# Side-chain choices in a minibinder against a nucleotidyltransferase

The target is a nucleotidyltransferase from candidate phyla bacteria, possibly a single domain of it: MTERQRFSLELHEREGVVQPIVAQLAQHPEIFAIVLYGSFLDSETFRDIDLALLVDEHKLPPESFLEYELDLLEELAHLSKFPLDIRIVNRAPVLFRYAVTKGRVLFCRDERAWVEFCERTWGEYLDFEPVARLYIQELARG

The starting design is a 78-residue minibinder: GFSPEELEAMDRRLEIMRLVAKSEKHLFKGELAKAKEALEADIPDPEYKELAALAKKAETEDELFDVIMDFVYRPPSQ

Backbone model:
């Protein structure tokens, strides 16, 4: 297996790379928020542009999420200078959702939906990580 | 631009993910046998071969769904 290529781009140049992609994605009414995360956000090198989507499940049912992601990759291929990774975050595992809540929101159509998503994710993450809960409890006692 | 080798690798990744999507759609319909059959394609990719082996061992819809979700939502690249 050939190792995946890593790329380097100055942080100040990365906004211009992602902006056309975000502009196209924002035209999809079912997308509530677009979040940049992973190594493209904060590392010297990266393998792809990682974007997470929070979507409206009344317009896009969960059984169509993966196919929708792949259709978007094909739609957006011509706009991206680097490999693109698009993932719907709505029903992702808690650790993935938590990582996305720490990302940078590039577009938000429904701020309430985004805040509710973050609050739910952080509540579930604390239940998942009992050491973090014990630490918080100790701080409250002192 | 991308080299011919990079384009081929990207096409292979899309092929794999389309099979995963087909498998997941069958799971939403309660069709375990067809969901497993979707992942029986012979693709020369080590990560896919691991997925296919785990999918073959799955005995319930929940087991196969977990296998698919672990593959799809791996932690972000560093």
């Amino acid at each position: 297996m050939t190792e995946r290529q890593r790329f380097s781009l100055e942080l100040h140049e990365r906004e211009g790379v992602v902006q056309p992609i975000v502009a196209q994605l924002a035209q999809h009414p079912e997308i509530f928020a677009i979040v940049l995360y992973g190594s493209f956000l904060d590392s010297e090198t990266f393998r792809d542009i990682d974007l997470a989507l929070l979507v409206d499940e009344h317009k896009l049912p969960p059984e169509s999420f993966l196919e929708y992601e792949l259709d978007l990759l094909e739609e957006l291929a011509h706009l991206s200078k680097f490999p693109l990774d698009i993932r719907i975050v709505n029903r992702a595992p808690v650790l993935f959702r938590y990582a996305v809540t720490k990302g940078r929101v590039l577009f938000c159509r429904d701020e309430r939906a985004w805040v509710e998503f973050c609050e739910r994710t952080w509540g579930e993450y604390l239940d998942f990580e009992p050491v973090a809960r014990l630490y918080i409890q100790e701080l409250a006692r002192g | 631009g991308f080299s011919p080798e990079e384009l081929e690798a990207m096409d292979r990744r899309l092929e794999i993910m389309r099979l995963v999507a087909k498998s997941e759609k069958h799971l939403f319909k309660g069709e375990l046998a067809k969901a497993k059959e979707a992942l029986e394609a012979d693709i020369p990719d080590p990560e896919y071969k691991e997925l296919a082996a785990l999918a073959k061992k799955a005995e319930t819809e929940d087991e196969l769904f977990d296998v698919i979700m672990d593959f799809v939502y791996r932690p972000p690249s560093q």

The target site includes a helical face running from Pro62 to Glu74, loop residues Phe82 and Pro83, and a stretch from Arg87 to Phe96. The binder meets these with helix 1, its N-terminal loop and helix 4, respectively. All structures and binding effects here come from computer prediction rather than laboratory measurement. Mutated positions always belong to the binder.

## 1. Ala21Ile

Ala21, in helix 1, rests against target Leu66. In summary, Ala21Ile is a predicted setback.

Isoleucine reaches target Leu66, Glu67 and Leu70, and small contacts appear elsewhere. However, binder Met17 and Arg18 leave Leu70, and Arg18 loses its salt bridge to target Asp71. The branched side chain probably crowds its neighbors away.

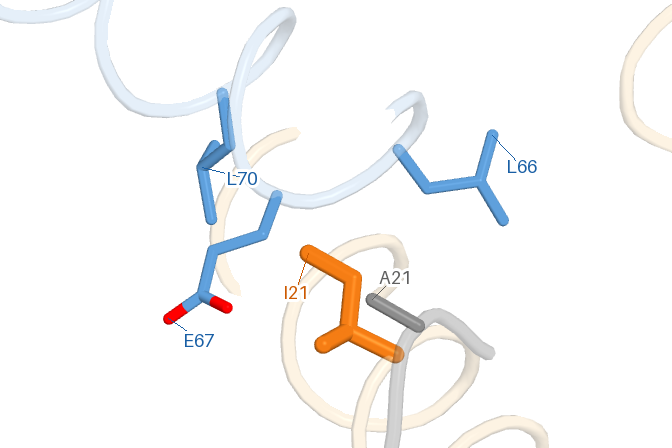
Ala21Ile beside target Leu66, Glu67 and Leu70, with the old side chain gray, the new one orange and target residues blue. The close-ups each come from a single predicted structure, whose polar contacts are dashed; the text counts only contacts that most of the models share.

## 2. Arg18Lys and Phe28His

In helix 1, Arg18 lies against target Leu70 and forms salt bridges with Asp71 and Glu74, while Phe28 covers target Pro62 and Glu63. The computed verdict is a large loss.

No reliable binding arrangement emerges. Lysine keeps the charge but lacks arginine's forked tip, and histidine is smaller and more polar than phenylalanine. Either could be responsible.

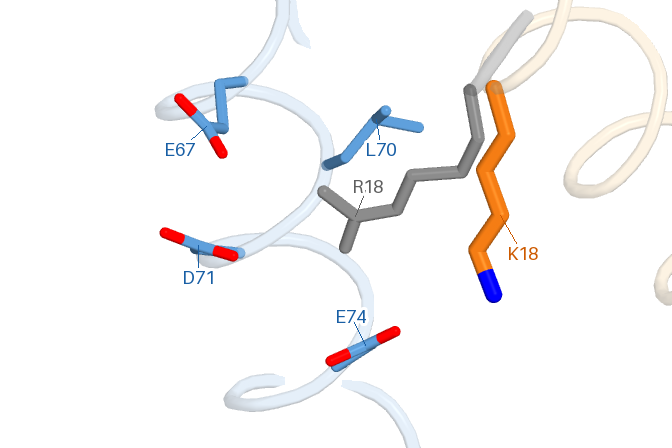
Arg18Lys with target Glu67, Leu70, Asp71 and Glu74.

## 3. Arg18Asn

This design changes only Arg18, the partner of target Leu70, Asp71 and Glu74. The predicted effect on binding is strongly detrimental.

The binder cannot be placed with confidence. Short, neutral asparagine makes no salt bridges, so arginine's reach and charge likely matter here.

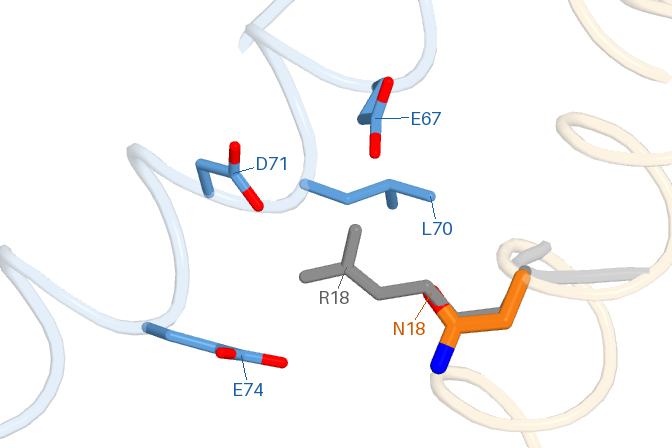
Arg18Asn laid onto the earlier pose, near target Leu70, Asp71 and Glu74.

## 4. Phe2His and Pro76Phe

Both positions lie in loops: Phe2 sits on target Phe82 and Pro83, and Pro76 has no lasting contact. This binder is expected to hold the target far more loosely.

Its position is uncertain. Histidine may suit the nonpolar patch poorly, or removing proline may loosen the binder's tail.

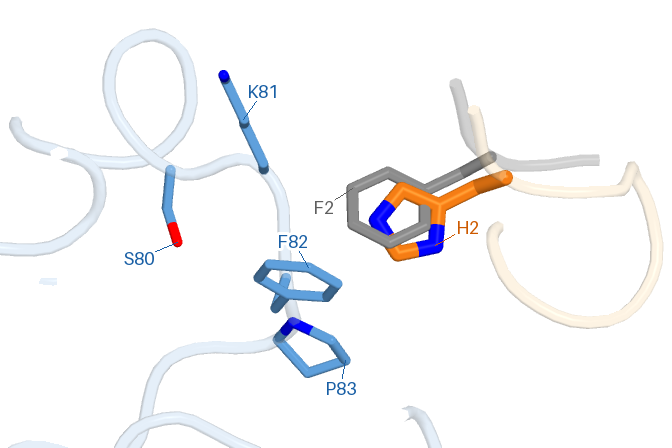
Phe2His laid onto the earlier pose, near target Lys81, Phe82 and Pro83.

## 5. Phe28Tyr

The Phe28 ring lies over target Pro62 and Glu63. Phe28Tyr is predicted to favor binding and is carried forward.

Tyrosine keeps both contacts, and binder Val72 now packs against target Arg87. A hydroxyl may suit this partly polar edge, although no new hydrogen bond appears.

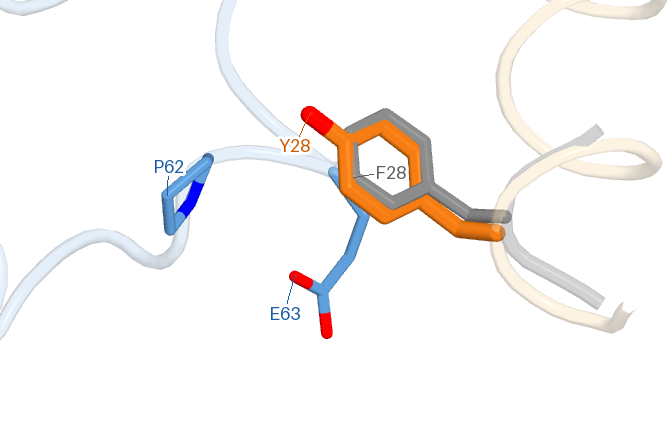
Phe28Tyr with target Pro62 and Glu63.

## 6. Lys25Arg and Tyr28His

Lys25, in helix 1, forms a salt bridge with target Glu67, and Tyr28 covers Pro62 and Glu63. Together, the mutations amount to a major predicted setback.

Arginine keeps the bridge, but histidine touches only Glu63, the binder shifts, and its Ala21 leaves target Leu66. The smaller ring is a plausible cause, though arginine may contribute.

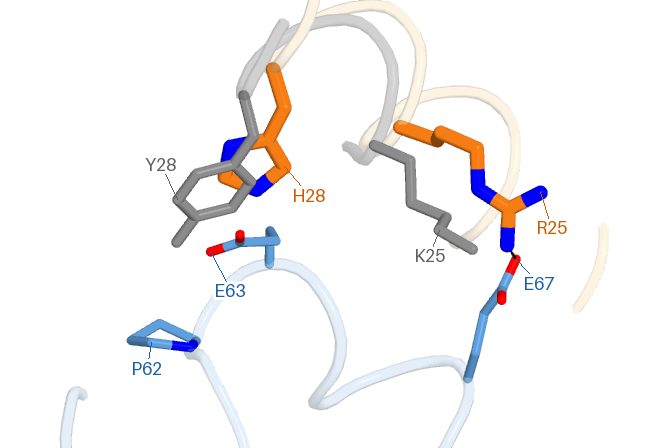
Lys25Arg and Tyr28His with target Pro62, Glu63 and Glu67.

## 7. Glu6Leu

Glu6, early in helix 1, only grazes target Gln5 and Phe7. The computed verdict is a gain, and Leu6 joins Tyr28 in the best design so far.

Leucine settles against both residues, and binder Met10 reaches target Pro83. A nonpolar side chain probably fits beside the phenyl ring better than a carboxylate, which prefers water.

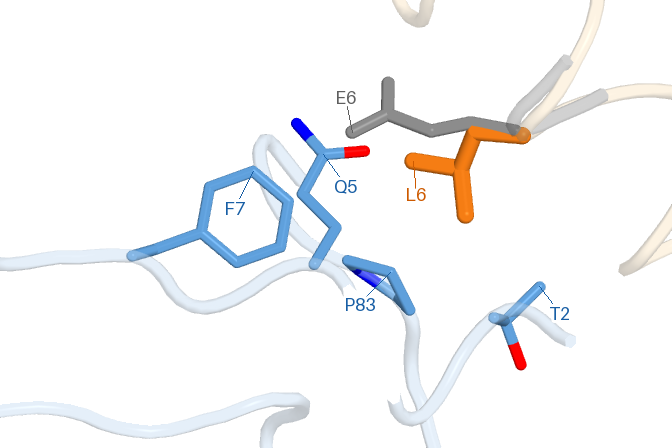
Glu6Leu with target Gln5, Phe7 and Pro83.

## 8. Glu15Arg

Glu15, in helix 1, has no persistent partner on the target. The modelled effect on binding is about neutral, and the mutation is not kept.

Arginine finds no partner either, which probably explains why reversing the charge matters little.

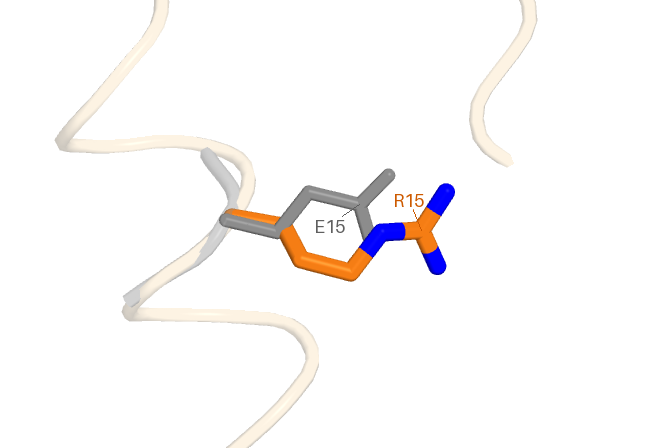
Glu15Arg, with no target residue close enough to draw.

## 9. Leu7Glu

Binder Leu7, also in helix 1, makes no steady target contact. This variant is expected to bind much like the best design so far, which stays unchanged.

Glutamate also stays clear of the target, apparently outside the interface.

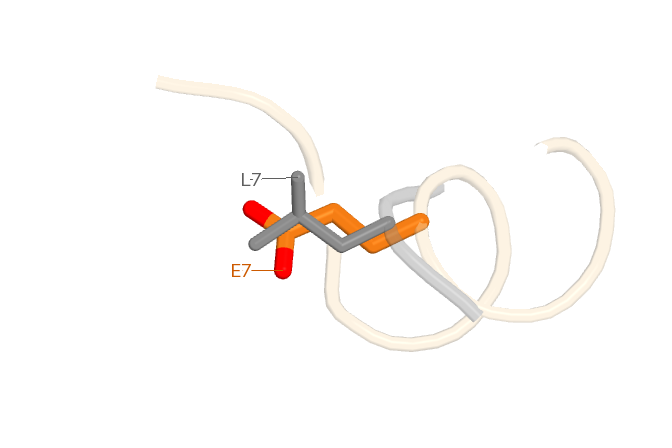
Leu7Glu, with no target residue nearby to show.

## 10. Leu6Arg

Leu6 nestles against target Gln5 and Phe7. Leu6Arg is predicted to be highly unfavorable for binding.

Arginine hydrogen-bonds to the backbone of target Arg47 and touches Pro83, but approaches the positive charge of target Arg4. Binder Met10 loses Pro83. Repulsion and lost nonpolar packing likely outweigh the new bond.

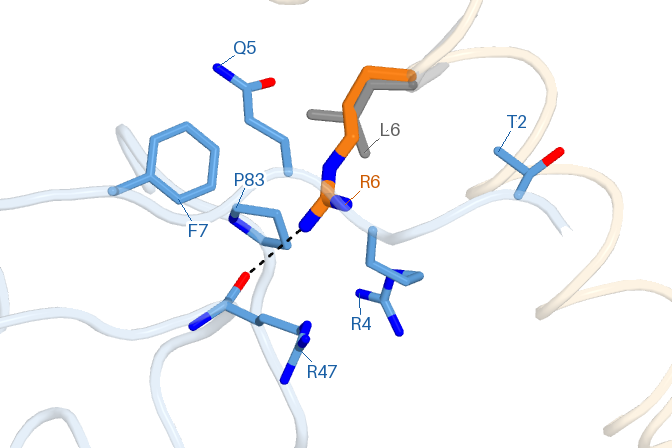
Leu6Arg with target Arg4, Gln5, Phe7, Arg47 and Pro83.

## 11. Phe2Leu and Tyr28Ile

Phe2 contacts target Lys81, Phe82 and Pro83, while Tyr28 contacts Pro62 and Glu63. The prediction sums up as a severe setback.

The binder docks differently: Leu2 meets target Val105, Cys108, Glu111 and Trp114, and Ile28 has no stable contact. The rings may help fix the original placement, but their contributions cannot be separated.

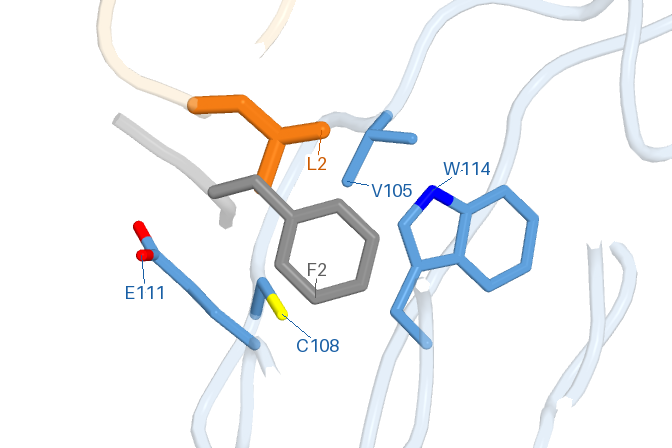
Phe2Leu, with the old binder laid onto the new pose, near target Val105, Cys108, Glu111 and Trp114.

## 12. Met69Phe

Met69, in helix 4, brushes target Arg91 and Pro93. The computed verdict is roughly neutral, so methionine stays.

Phenylalanine packs against Pro93, and binder Leu14 gains target Leu70 and Glu74. Meanwhile, binder Val72 and Tyr73 lose target Arg87, and Tyr73 loses its hydrogen bond to the target's Ile88 backbone. The gains and losses seem to cancel.

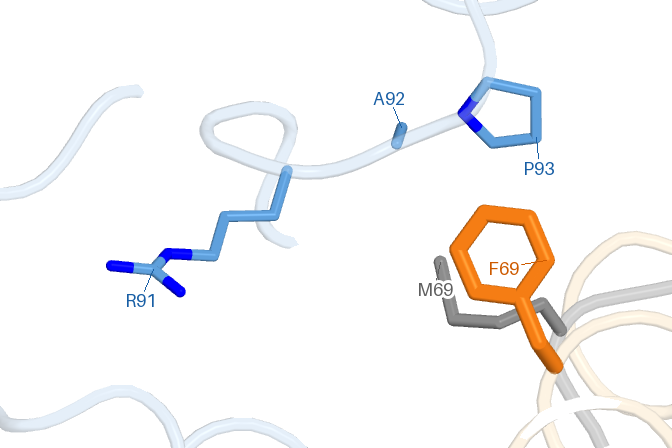
Met69Phe with target Arg91, Ala92 and Pro93.

## 13. Tyr73Asp

Tyr73, in helix 4, lies among target Arg87, Ala92, Pro93 and Phe96 and hydrogen-bonds to the Ile88 backbone. The predicted effect on binding is very damaging.

No dependable complex is modelled. Aspartate probably cannot fill the space and puts a charge among largely nonpolar groups.

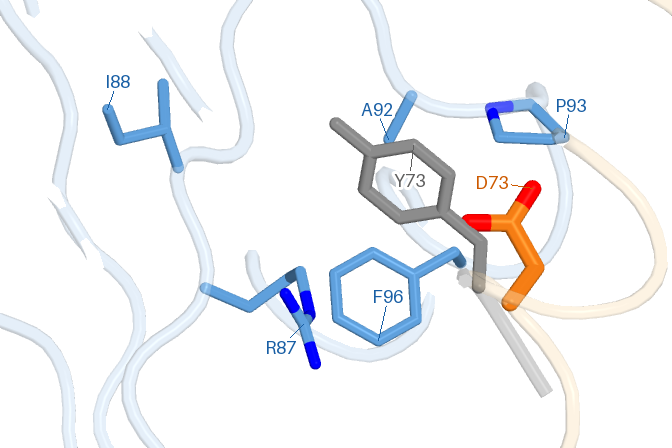
Tyr73Asp laid onto the earlier pose, near target Arg87, Ile88, Ala92, Pro93 and Phe96.

## 14. Leu14Ile and Ser23Ala

In helix 1, Leu14 lightly touches target Leu70 and Leu73, and Ser23 has no regular contact. This binder is expected to grip the target more tightly, and both mutations are kept.

Ile14 only skims Leu70, Ala23 remains out of contact, and binder Lys25 adds packing against target Glu67. These contacts explain little. Alanine may steady the helix, but neither mutation can be credited alone.

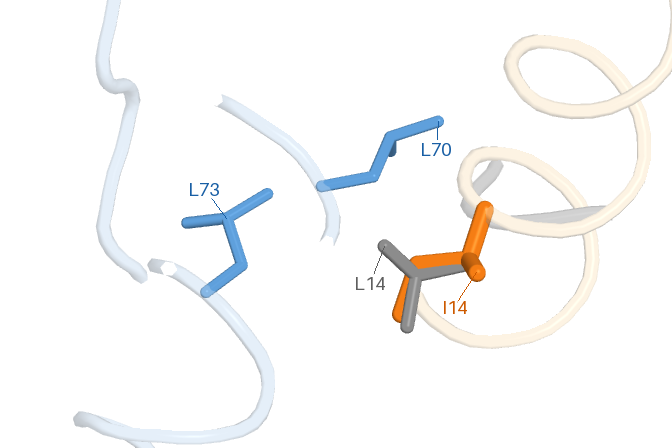
Leu14Ile with target Leu70 and Leu73.

## 15. Asp62Ala

Binder Asp62, in helix 4, has no consistent contact with the target. Asp62Ala is predicted to be essentially neutral for binding and is set aside.

Alanine makes no contact either, so the target likely senses little of the lost charge.

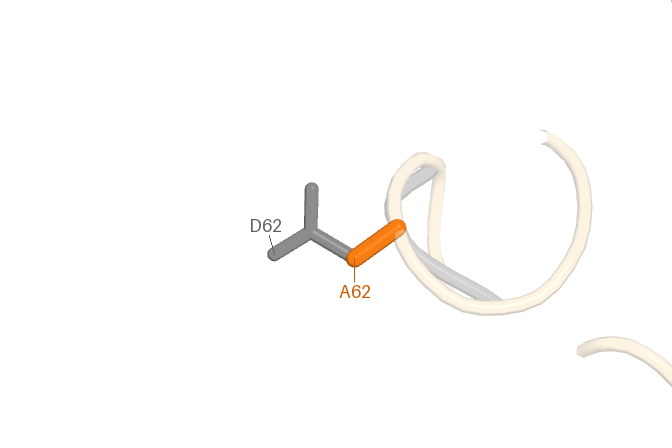
Asp62Ala, with no target residue within drawing range.

## 16. Leu6Tyr and Ala21Arg

Leu6 rests on target Gln5 and Phe7, and Ala21 on target Leu66. In summary, the pair is a large predicted setback.

The binder has no convincing placement. Crowding at position 21 would agree with Ala21Ile, but tyrosine at position 6 could also be responsible.

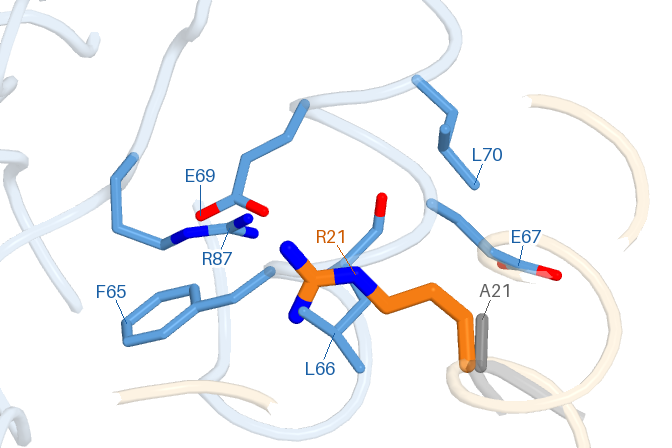
Ala21Arg laid onto the earlier pose, near target Leu66, Glu67, Leu70 and Arg87.

## What this target wants from a binder

The best design overall is design 14, carrying Glu6Leu, Leu14Ile, Ser23Ala and Phe28Tyr: GFSPELLEAMDRRIEIMRLVAKAEKHLYKGELAKAKEALEADIPDPEYKELAALAKKAETEDELFDVIMDFVYRPPSQ

It is predicted to bind far better than the start, with a confidently modelled interface.

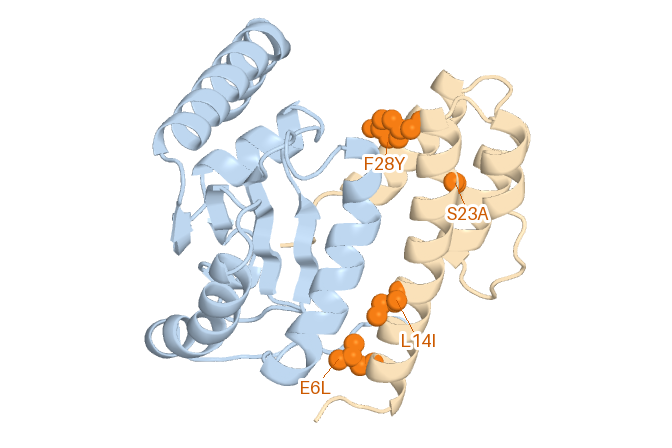
The final complex, with the target pale blue, the binder pale orange and side chains that differ from the start as orange spheres.

Against the target's helical face, the predictions favor arginine at binder position 18, lying on Leu70 and pairing with Asp71, small alanine at 21 against Leu66, and tyrosine at 28 over Pro62 and Glu63. Binder Met17 and Lys25 complete this face, meeting Leu70 and Glu67.

On either side, they favor nonpolar leucine at 6 beside target Phe7, and tyrosine at 73, which combines ring packing with a hydrogen bond to the target's Ile88 backbone. Phe2 against target Phe82 and Pro83 also looks worth keeping, though it is only ever changed in pairs.

The predictions argue against bulk at 21, a short neutral residue at 18, positive charge at 6 and aspartate at 73. Histidine or isoleucine at 28 is suspect, also on paired evidence only. Positions 7, 15 and 62 tolerate the changes tried, and added contacts may bring no benefit when they displace existing ones.